Researcher: The target is transketolase: MALEDLAMFRSVPMSTVFYPSDGVSTEKAVELAANTKGICFIRTSRPENAIIYSNKEDFQIGQAKVVLKSQDDQVTVIGAGVTLHEVAAAFLMKKEKINIRVLDPFTIKPLDRKLILDSARATKGRILTVEDHYYEGGIGEAVSSAVVGEPSVTVTRLAISQVPRSGKPAELLKMFGIDKDAIVQAVKGLVSKA

The starting binder is a nanobody, numbered sequentially along its chain: EVQLVESGGGVVQPGGSLRLSCAASGFTFDYYALYWYRQAAGIERELIASIWGDRYKHYVDSVKGRFTISRDNSENTMYLQMNSLRAEDTGLYYCAKSRSDGIMIGPGGYRFDYWGQGTLVTVSS

In silico complex, binder last:
Amino acid sequence: MALEDLAMFRSVPMSTVFYPSDGVSTEKAVELAANTKGICFIRTSRPENAIIYSNKEDFQIGQAKVVLKSQDDQVTVIGAGVTLHEVAAAFLMKKEKINIRVLDPFTIKPLDRKLILDSARATKGRILTVEDHYYEGGIGEAVSSAVVGEPSVTVTRLAISQVPRSGKPAELLKMFGIDKDAIVQAVKGLVSKA
Amino acid sequence: EVQLVESGGGVVQPGGSLRLSCAASGFTFDYYALYWYRQAAGIERELIASIWGDRYKHYVDSVKGRFTISRDNSENTMYLQMNSLRAEDTGLYYCAKSRSDGIMIGPGGYRFDYWGQGTLVTVSS
């Protein structure tokens, strides 16, 4: 896996960059890309990932999906691919008492700026991005750029900061600080700050 | 040491058929999308077909219905079956691979890290 590929393809003029999180959204991304002018890049997930979306789900370029939402959400968490599944595991399978909003961007370029901003405003201006990509040029950087003009919005980022070593997938996620436990700790840290 | 070696080019009359092969080595073949590009004289390389896994195939409009991309993972080989060939199909045909295991669709080839040497297809009467 190339941990810099989102950065590489985000930099291509007029490109469309997808990161679908399951087999259903991957098929939709391929269909959309086939009908889009210019270079499209689809960052793929392993086929064994759980299916999140119904085959009837509507996907559009530049429209993110709300995966988890409640009335009193404290943080907006943005993940894609493996990290979307980690966030879901942390807050659907564990009995955490902190309400969060979870977004799946679907496209990294163009980004759904409106939904991201609306979600941030509904969650006290707190955004956490989590990605299996280097810090440079990834999802967190795209989100930060999209909201930079909003003084009440803060972006906290979890990403990869070192060259990978051999290891099992769960051990690598833990080593990189992007596993479910790291996500829970980051959310708790954000909520405890006034 | 990624290697991509094209073969199967040649001279054929309009309406004829050719089957191109791309023998691959130096990477886990099953994990990657693979691509066919062609280059006519004086024109930049153009994507003509792509394949990811067994299910996801894409063709540019000019070859839809005439060309079929396929792969044999047991032989680490990708194929392009070209039927109903036309004079405008003449060109140098390349297989390509990116460093990323993602799927690329669209024009241009400047984002691919690995190319074969090409195999020449000439369609003339």
């Amino acid at each position: 896996m190339a941990l810099e590929d989102l950065a590489m393809f985000r930099s291509v003029p007029m490109s469309t960059v997808f990161y679908p999180s399951d087999g259903v959204s991957t098929e939709k991304a391929v269909e959309l890309a086939a009908n889009t002018k210019g270079i499209c890049f689809i960052r793929t997930s392993r086929p064994e990932n759980a299916i999140i979306y119904s085959n009837k789900e509507d996907f559009q370029i530049g429209q993110a999906k709300v995966v988890l939402k409640s009335q009193d959400d404290q943080v907006t968490v943005i993940g894609a691919g493996v990290t979307l599944h980690e966030v879901a595991a942390a807050f659907l399978m564990k009995k955490e008492k902190i309400n969060i909003r979870v977004l799946d961007p679907f496209t990294i370029k163009p980004l759904d700026r409106k939904l991201i901003l609306d979600s941030a405003r509904a969650t006290k201006g707190r955004i956490l991005t989590v990605e299996d990509h280097y810090y440079e040029g990834g999802i967190g950087e795209a989100v930060s750029s999209a909201v930079v003009g909003e003084p009440s919005v803060t972006v906290t980022r979890l990403a990869i900061s070192q060259v990978p070593r051999s290891g099992k997938p769960a051990e690598l996620l833990k080593m990189f600080g992007i596993d479910k436990d790291a996500i829970v700790q980051a959310v708790k840290g954000l909520v405890s700050k006034a | 040491e990624v290697q991509l070696v094209e073969s199967g080019g040649g001279v054929v009359q309009p309406g004829g058929s050719l089957r191109l092969s791309c023998a691959a080595s130096g990477f886990t073949f099953d994990y990657y999308a693979l691509y066919w590009y062609r280059q006519a004289a004086g024109i930049e390389r153009e994507l003509i077909a792509s394949i990811w896994g067994d299910r996801y195939k894409h063709y540019v409009d000019s070859v839809k219905g005439r060309f079929t991309i396929s792969r044999d993972n047991s032989e680490n080989t990708m194929y392009l079956q070209m039927n109903s060939l036309r004079a405008e199909d003449t060109g140098l045909y390349y297989c390509a691979k990116s460093r990323s295991d993602g799927i690329m669709i669209g024009p241009g080839g400047y984002r691919f890290d690995y190319w074969g040497q090409g195999t020449l297809v000439t369609v003339s009467s």

Modeller: Every structure and binding effect here comes from computation rather than measurement.

Researcher: What does swapping the binder's D to V at position 113 do to the interaction?

Modeller: It tightens the predicted interaction, and this mutant becomes the current lead. The starting nanobody cannot be placed reliably on the target, and V113, in CDR3, makes no consistent contact with it, so the contacts don't explain the gain.

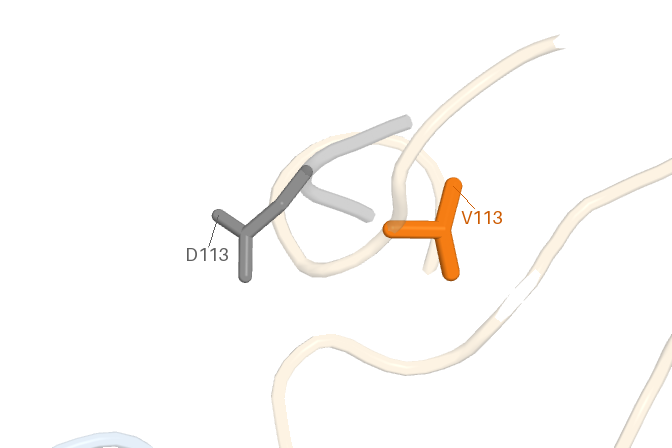
D to V at position 113, old side chain gray and new orange, with no target residue (blue in other close-ups) near enough to draw. Here and below, any dashes link polar atoms that lie close in one sampled model; only those that persist from model to model count as bonds in the text.

Researcher: Is the mutant with G to I at position 102 and P to F at position 107 a better binder than the current lead?

Modeller: No, it's predicted to be far poorer, with no dependable pose. In the lead's CDR3, G102 grazes target F41 through T44, and P107 rests against target G38. Larger side chains may not fit there, but either swap could be responsible.

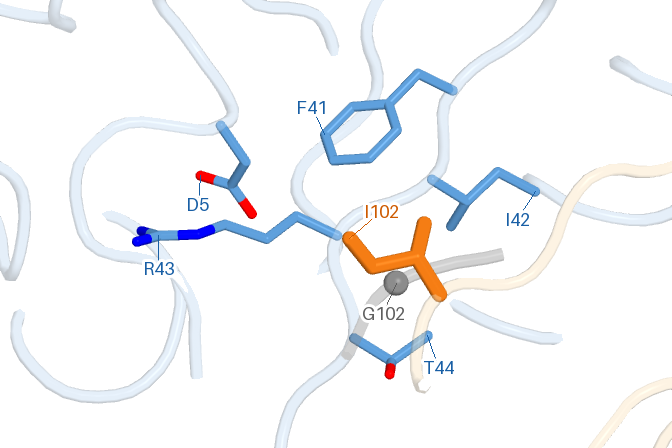
G to I at position 102, with target D5 and F41 through T44.

Researcher: Would you expect R to L at position 55 to loosen the binder's hold?

Modeller: No, the computed hold is about the same. R55 in CDR2 forms a salt bridge with target E27, while leucine finds no lasting contact. That suggests the bridge adds little overall. The lead keeps R55.

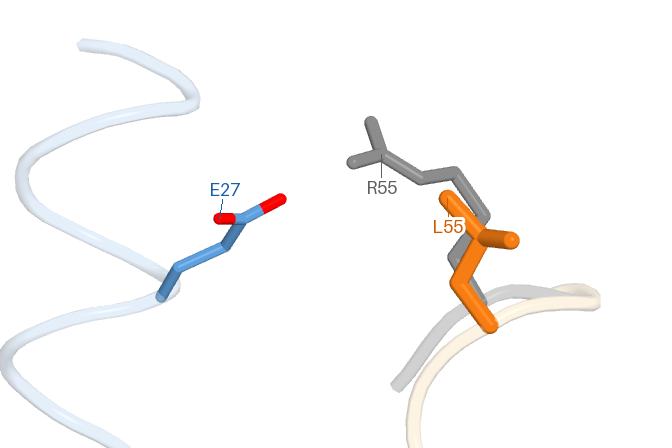
R to L at position 55, with target E27.

Researcher: Before I order G to A at position 102 with I to M at position 103, do they hurt binding?

Modeller: No, they're predicted to help greatly, and both enter the lead. A102 packs against target F9. M103 keeps the backbone hydrogen bond to target I42 but gives up isoleucine's contact with target T44. Nearby, binder M104 shifts from target F9 to F41, where binder F112 gains a contact and binder S100 loses one. The loop seems to settle better around these two rings, though neither swap can be credited alone.

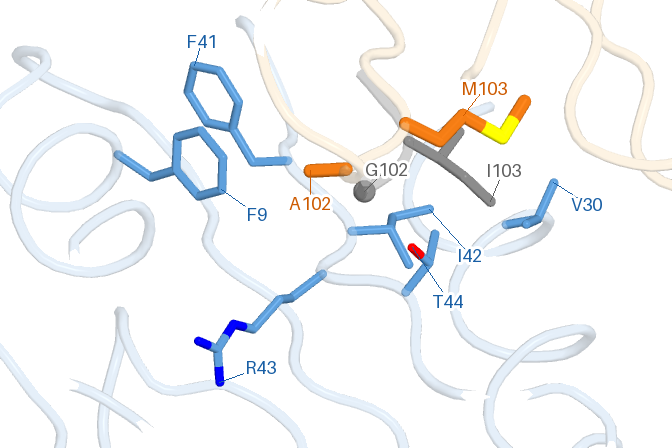
G to A at position 102 and I to M at position 103, with target F9, V30 and F41 through T44.

Researcher: What do M to W at position 103 and M to Y at position 104 do to the interaction?

Modeller: They loosen it sharply in the prediction, leaving no reliable pose. The lead's M103 pairs its backbone with target I42, and its M104 lies against target F41. Rigid aromatics may fit poorly where flexible methionines can adapt.

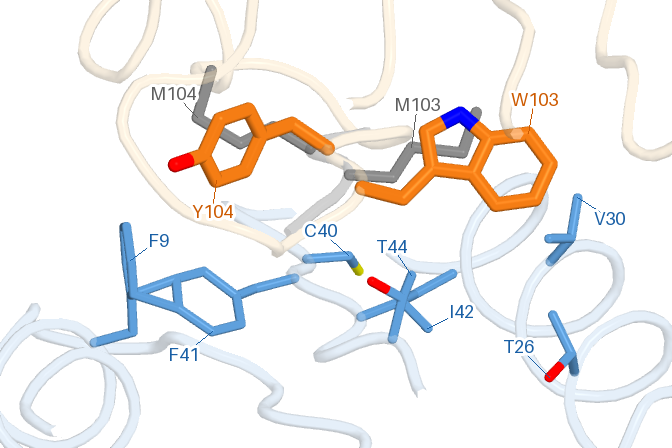
M to W at position 103 and M to Y at position 104, with target residues including F9, F41 and I42.

Researcher: Does Y to K at position 31 make a better binder?

Modeller: No, the modelled binding is much poorer. Neither tyrosine nor lysine holds a steady target contact from this CDR1 position, so the contacts leave the loss unexplained.

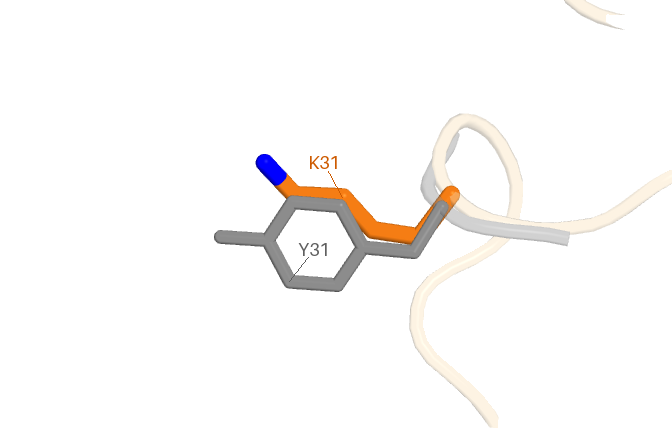
Y to K at position 31, with no target residue close enough to draw.

Researcher: Would Y to T at position 56 with F to L at position 112 loosen the hold?

Modeller: Yes, the expected hold is far weaker, and the binder's placement becomes uncertain. Y56 in CDR2 lies against target T26 and E27, while F112 in CDR3 meets the hydrophobic target residues F9, V12 and F41. Smaller side chains probably cover these surfaces less well, although the two effects can't be separated.

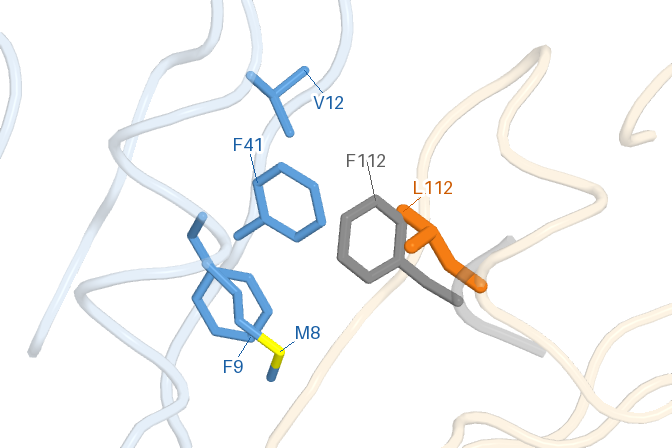
F to L at position 112, laid onto the lead's pose, with target M8, F9, V12 and F41.

Researcher: Before S to R at position 100 goes on the order sheet, does it hurt binding?

Modeller: Yes, predicted binding suffers badly, and no trustworthy pose emerges. S100 in CDR3 just brushes target A2, D5 and F9. Arginine could in principle pair with that aspartate, but its bulk may disturb the loop's fit.

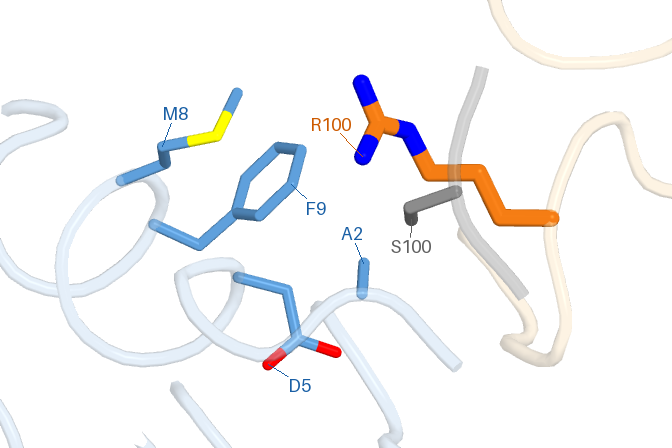
S to R at position 100, with target A2, D5, M8 and F9.

Researcher: How does G to D at position 109 affect the interaction?

Modeller: It loosens the computed interaction considerably. G109 in CDR3 skims target I39, and aspartate only skims target V12 and I39. Binder M104 and P107 gain packing on target I39, but binder I105 loses target V30. Replacing the flexible glycine may bend the loop into a less useful shape.

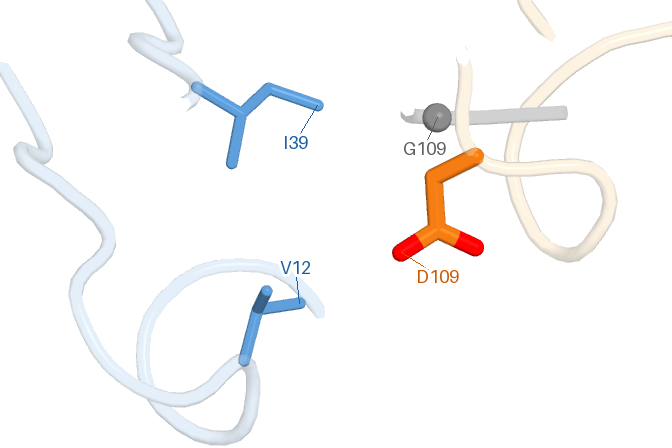
G to D at position 109, with target V12 and I39.

Researcher: Is the mutant with P to S at position 107 better than the current lead?

Modeller: No, it's predicted to bind far more poorly and has no settled pose. Binder P107 sits against target G38, where the lack of a side chain allows a close approach. Proline's compact ring may both fill that spot and brace the loop, which also fits the earlier mutant carrying phenylalanine here.

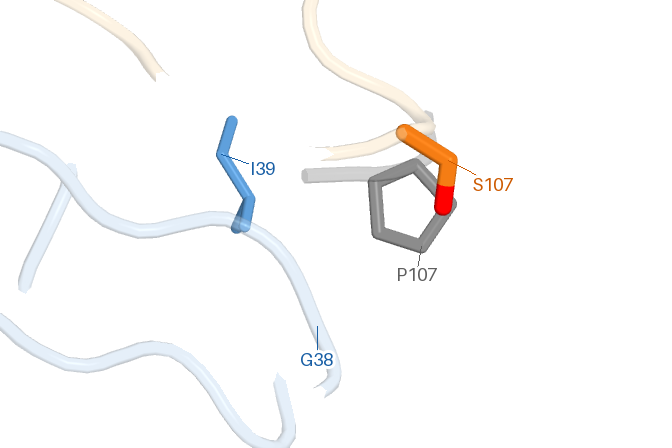
P to S at position 107, with target G38 and I39.

Researcher: Would you expect W to H at position 52 and H to G at position 58 to weaken the hold?

Modeller: Yes, the modelled hold weakens greatly, with no convincing placement. In the lead's CDR2, W52 packs against target T44 and H58 against target A34. Shrinking one side chain and removing the other probably costs packing, but their shares are unknown.

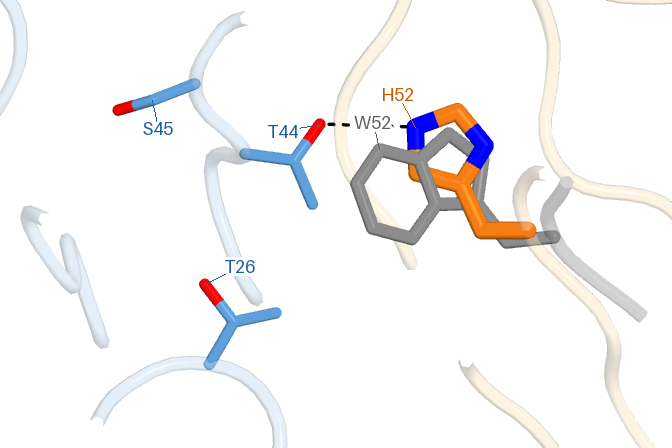
W to H at position 52, with target T26, T44 and S45.

Researcher: Before I order A to Y at position 102 with F to M at position 112, does binding suffer?

Modeller: Yes, severely in the prediction, and the pose is no longer clear. Binder A102 and F112 both touch target F9, with the phenylalanine also reaching target V12 and F41. Tyrosine may crowd position 102, as isoleucine may have, and methionine may be a poor substitute for the ring at 112. Neither is isolated here.

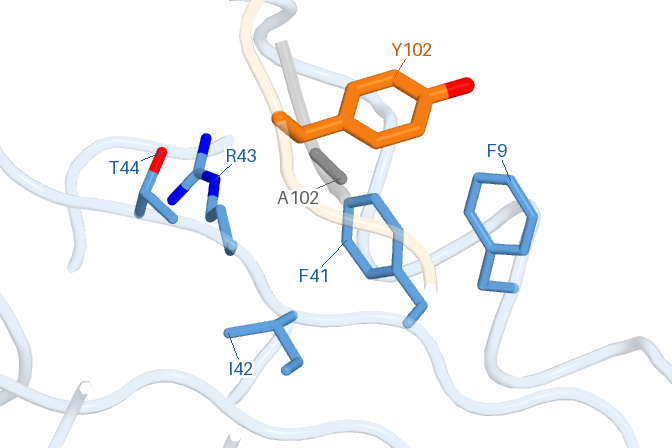
A to Y at position 102, with target F9 and F41 through T44.

Researcher: What happens to the interaction with M to I at position 103 and I to F at position 105?

Modeller: It's predicted to loosen greatly. Both CDR3 positions keep their backbone hydrogen bonds, to target I42 and C40 respectively. I103 adds packing on target I42 and T44, and F105 reaches target A34 as well as V30 and A33. Elsewhere, binder W52 moves from target T44 to T26 and V30, binder Y56 trades packing on target T26 for a hydrogen bond to E27, and binder F112 loses target F9. The local gains may come at the expense of the overall fit.

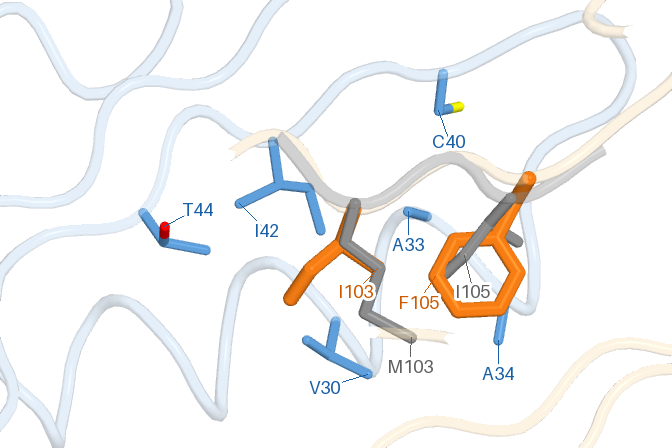
M to I at position 103 and I to F at position 105, with target V30, A33, A34, C40, I42 and T44.

Researcher: Does G to R at position 109 give a better binder than the lead?

Modeller: No, a much poorer one is predicted. Glycine's light touch on target I39 disappears. Binder S100 gains contacts with target D5, and binder Y110 with target F41, but binder I105 loses target V30 and binder F112 loses target F9 and V12. Since both charges fare badly here, glycine's size or flexibility probably matters.

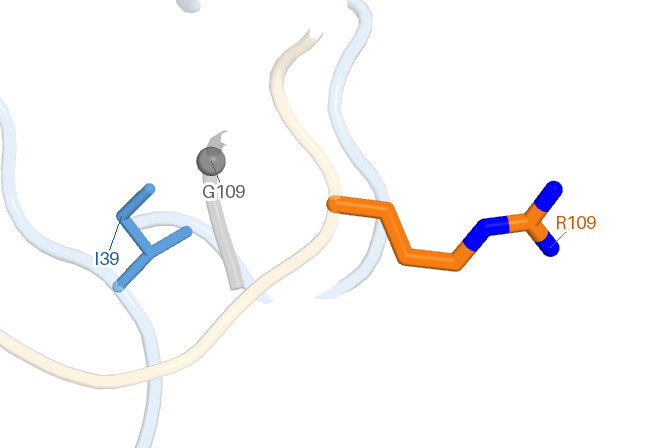
G to R at position 109, with target I39.

Researcher: Would G to L at position 53 loosen the hold?

Modeller: No, it tightens the predicted hold, and the swap joins the lead. G53 in CDR2 has no regular target partner, whereas leucine reaches target P47, a suitably nonpolar surface. Binder D101 also gains a backbone hydrogen bond with target T44 and no longer sits close to the like charge of target D5. Any of these could contribute.

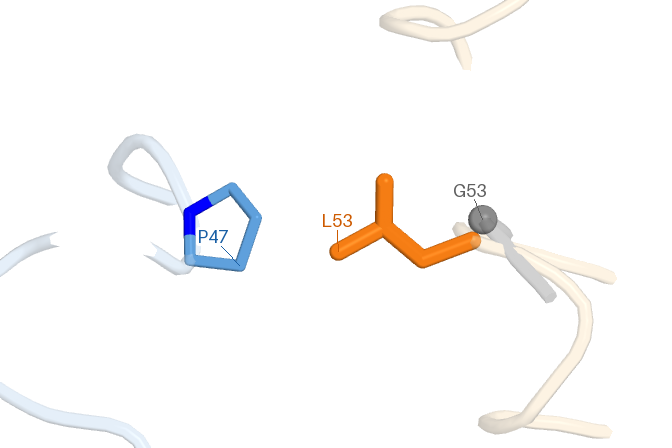
G to L at position 53, with target P47.

Researcher: Before I put R to L at position 99 on the order sheet, does it hurt binding?

Modeller: Yes, computed binding suffers heavily. Neither side chain consistently touches the target from this CDR3 position. However, binder D101 loses its backbone bond to target T44 and returns near target D5, while binder F112 loses target F9. R99 may support the loop's shape indirectly.

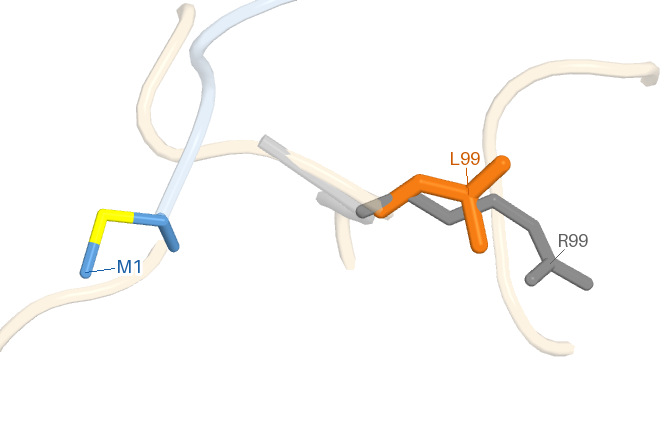
R to L at position 99, with target M1.

Researcher: Which design comes out best overall?

Modeller: The one carrying G to L at position 53, G to A at position 102, I to M at position 103 and D to V at position 113. It's predicted to bind far better than the start, with a confidently modelled interface.

Its sequence is: EVQLVESGGGVVQPGGSLRLSCAASGFTFDYYALYWYRQAAGIERELIASIWLDRYKHYVDSVKGRFTISRDNSENTMYLQMNSLRAEDTGLYYCAKSRSDAMMIGPGGYRFVYWGQGTLVTVSS

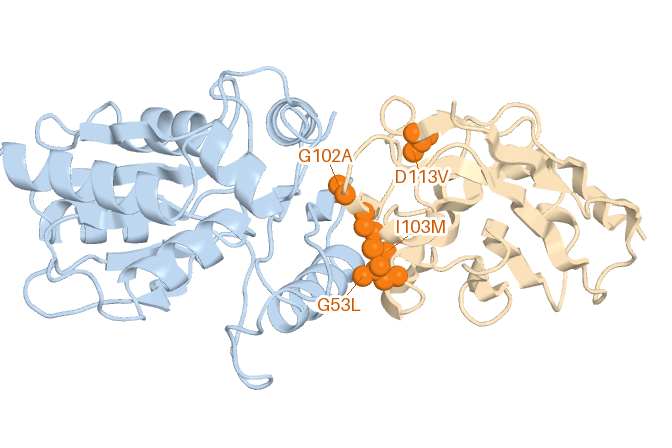
The whole final complex, target pale blue and binder pale orange, with side chains that differ from the start as orange spheres.

Researcher: What does this target want from a binder?

Modeller: The predictions favor a CDR3 running along the target's strand, with binder D101, M103 and I105 bonding backbone to backbone with target T44, I42 and C40. Around it they favor closely fitted nonpolar side chains: small A102 on target F9, flexible M104 on target F41, I105 on target V30 and A33, P107 on target G38, and aromatic F112 on target M8, F9, V12 and F41.

In CDR2, they favor leucine at 53 against target P47, and keeping the rings of W52 on target T26 and T44, Y56 on target T26, E27 and V30, and H58 on target A34. The salt bridge from binder R55 appears dispensable.

They argue against extra bulk at binder positions 102 to 105 and against trimming those rings, though that evidence comes from paired swaps. Single swaps warn against arginine at 100, serine at 107 and either charge at 109. The predictions also favor keeping binder Y31, R99 and V113, even though none steadily touches the target.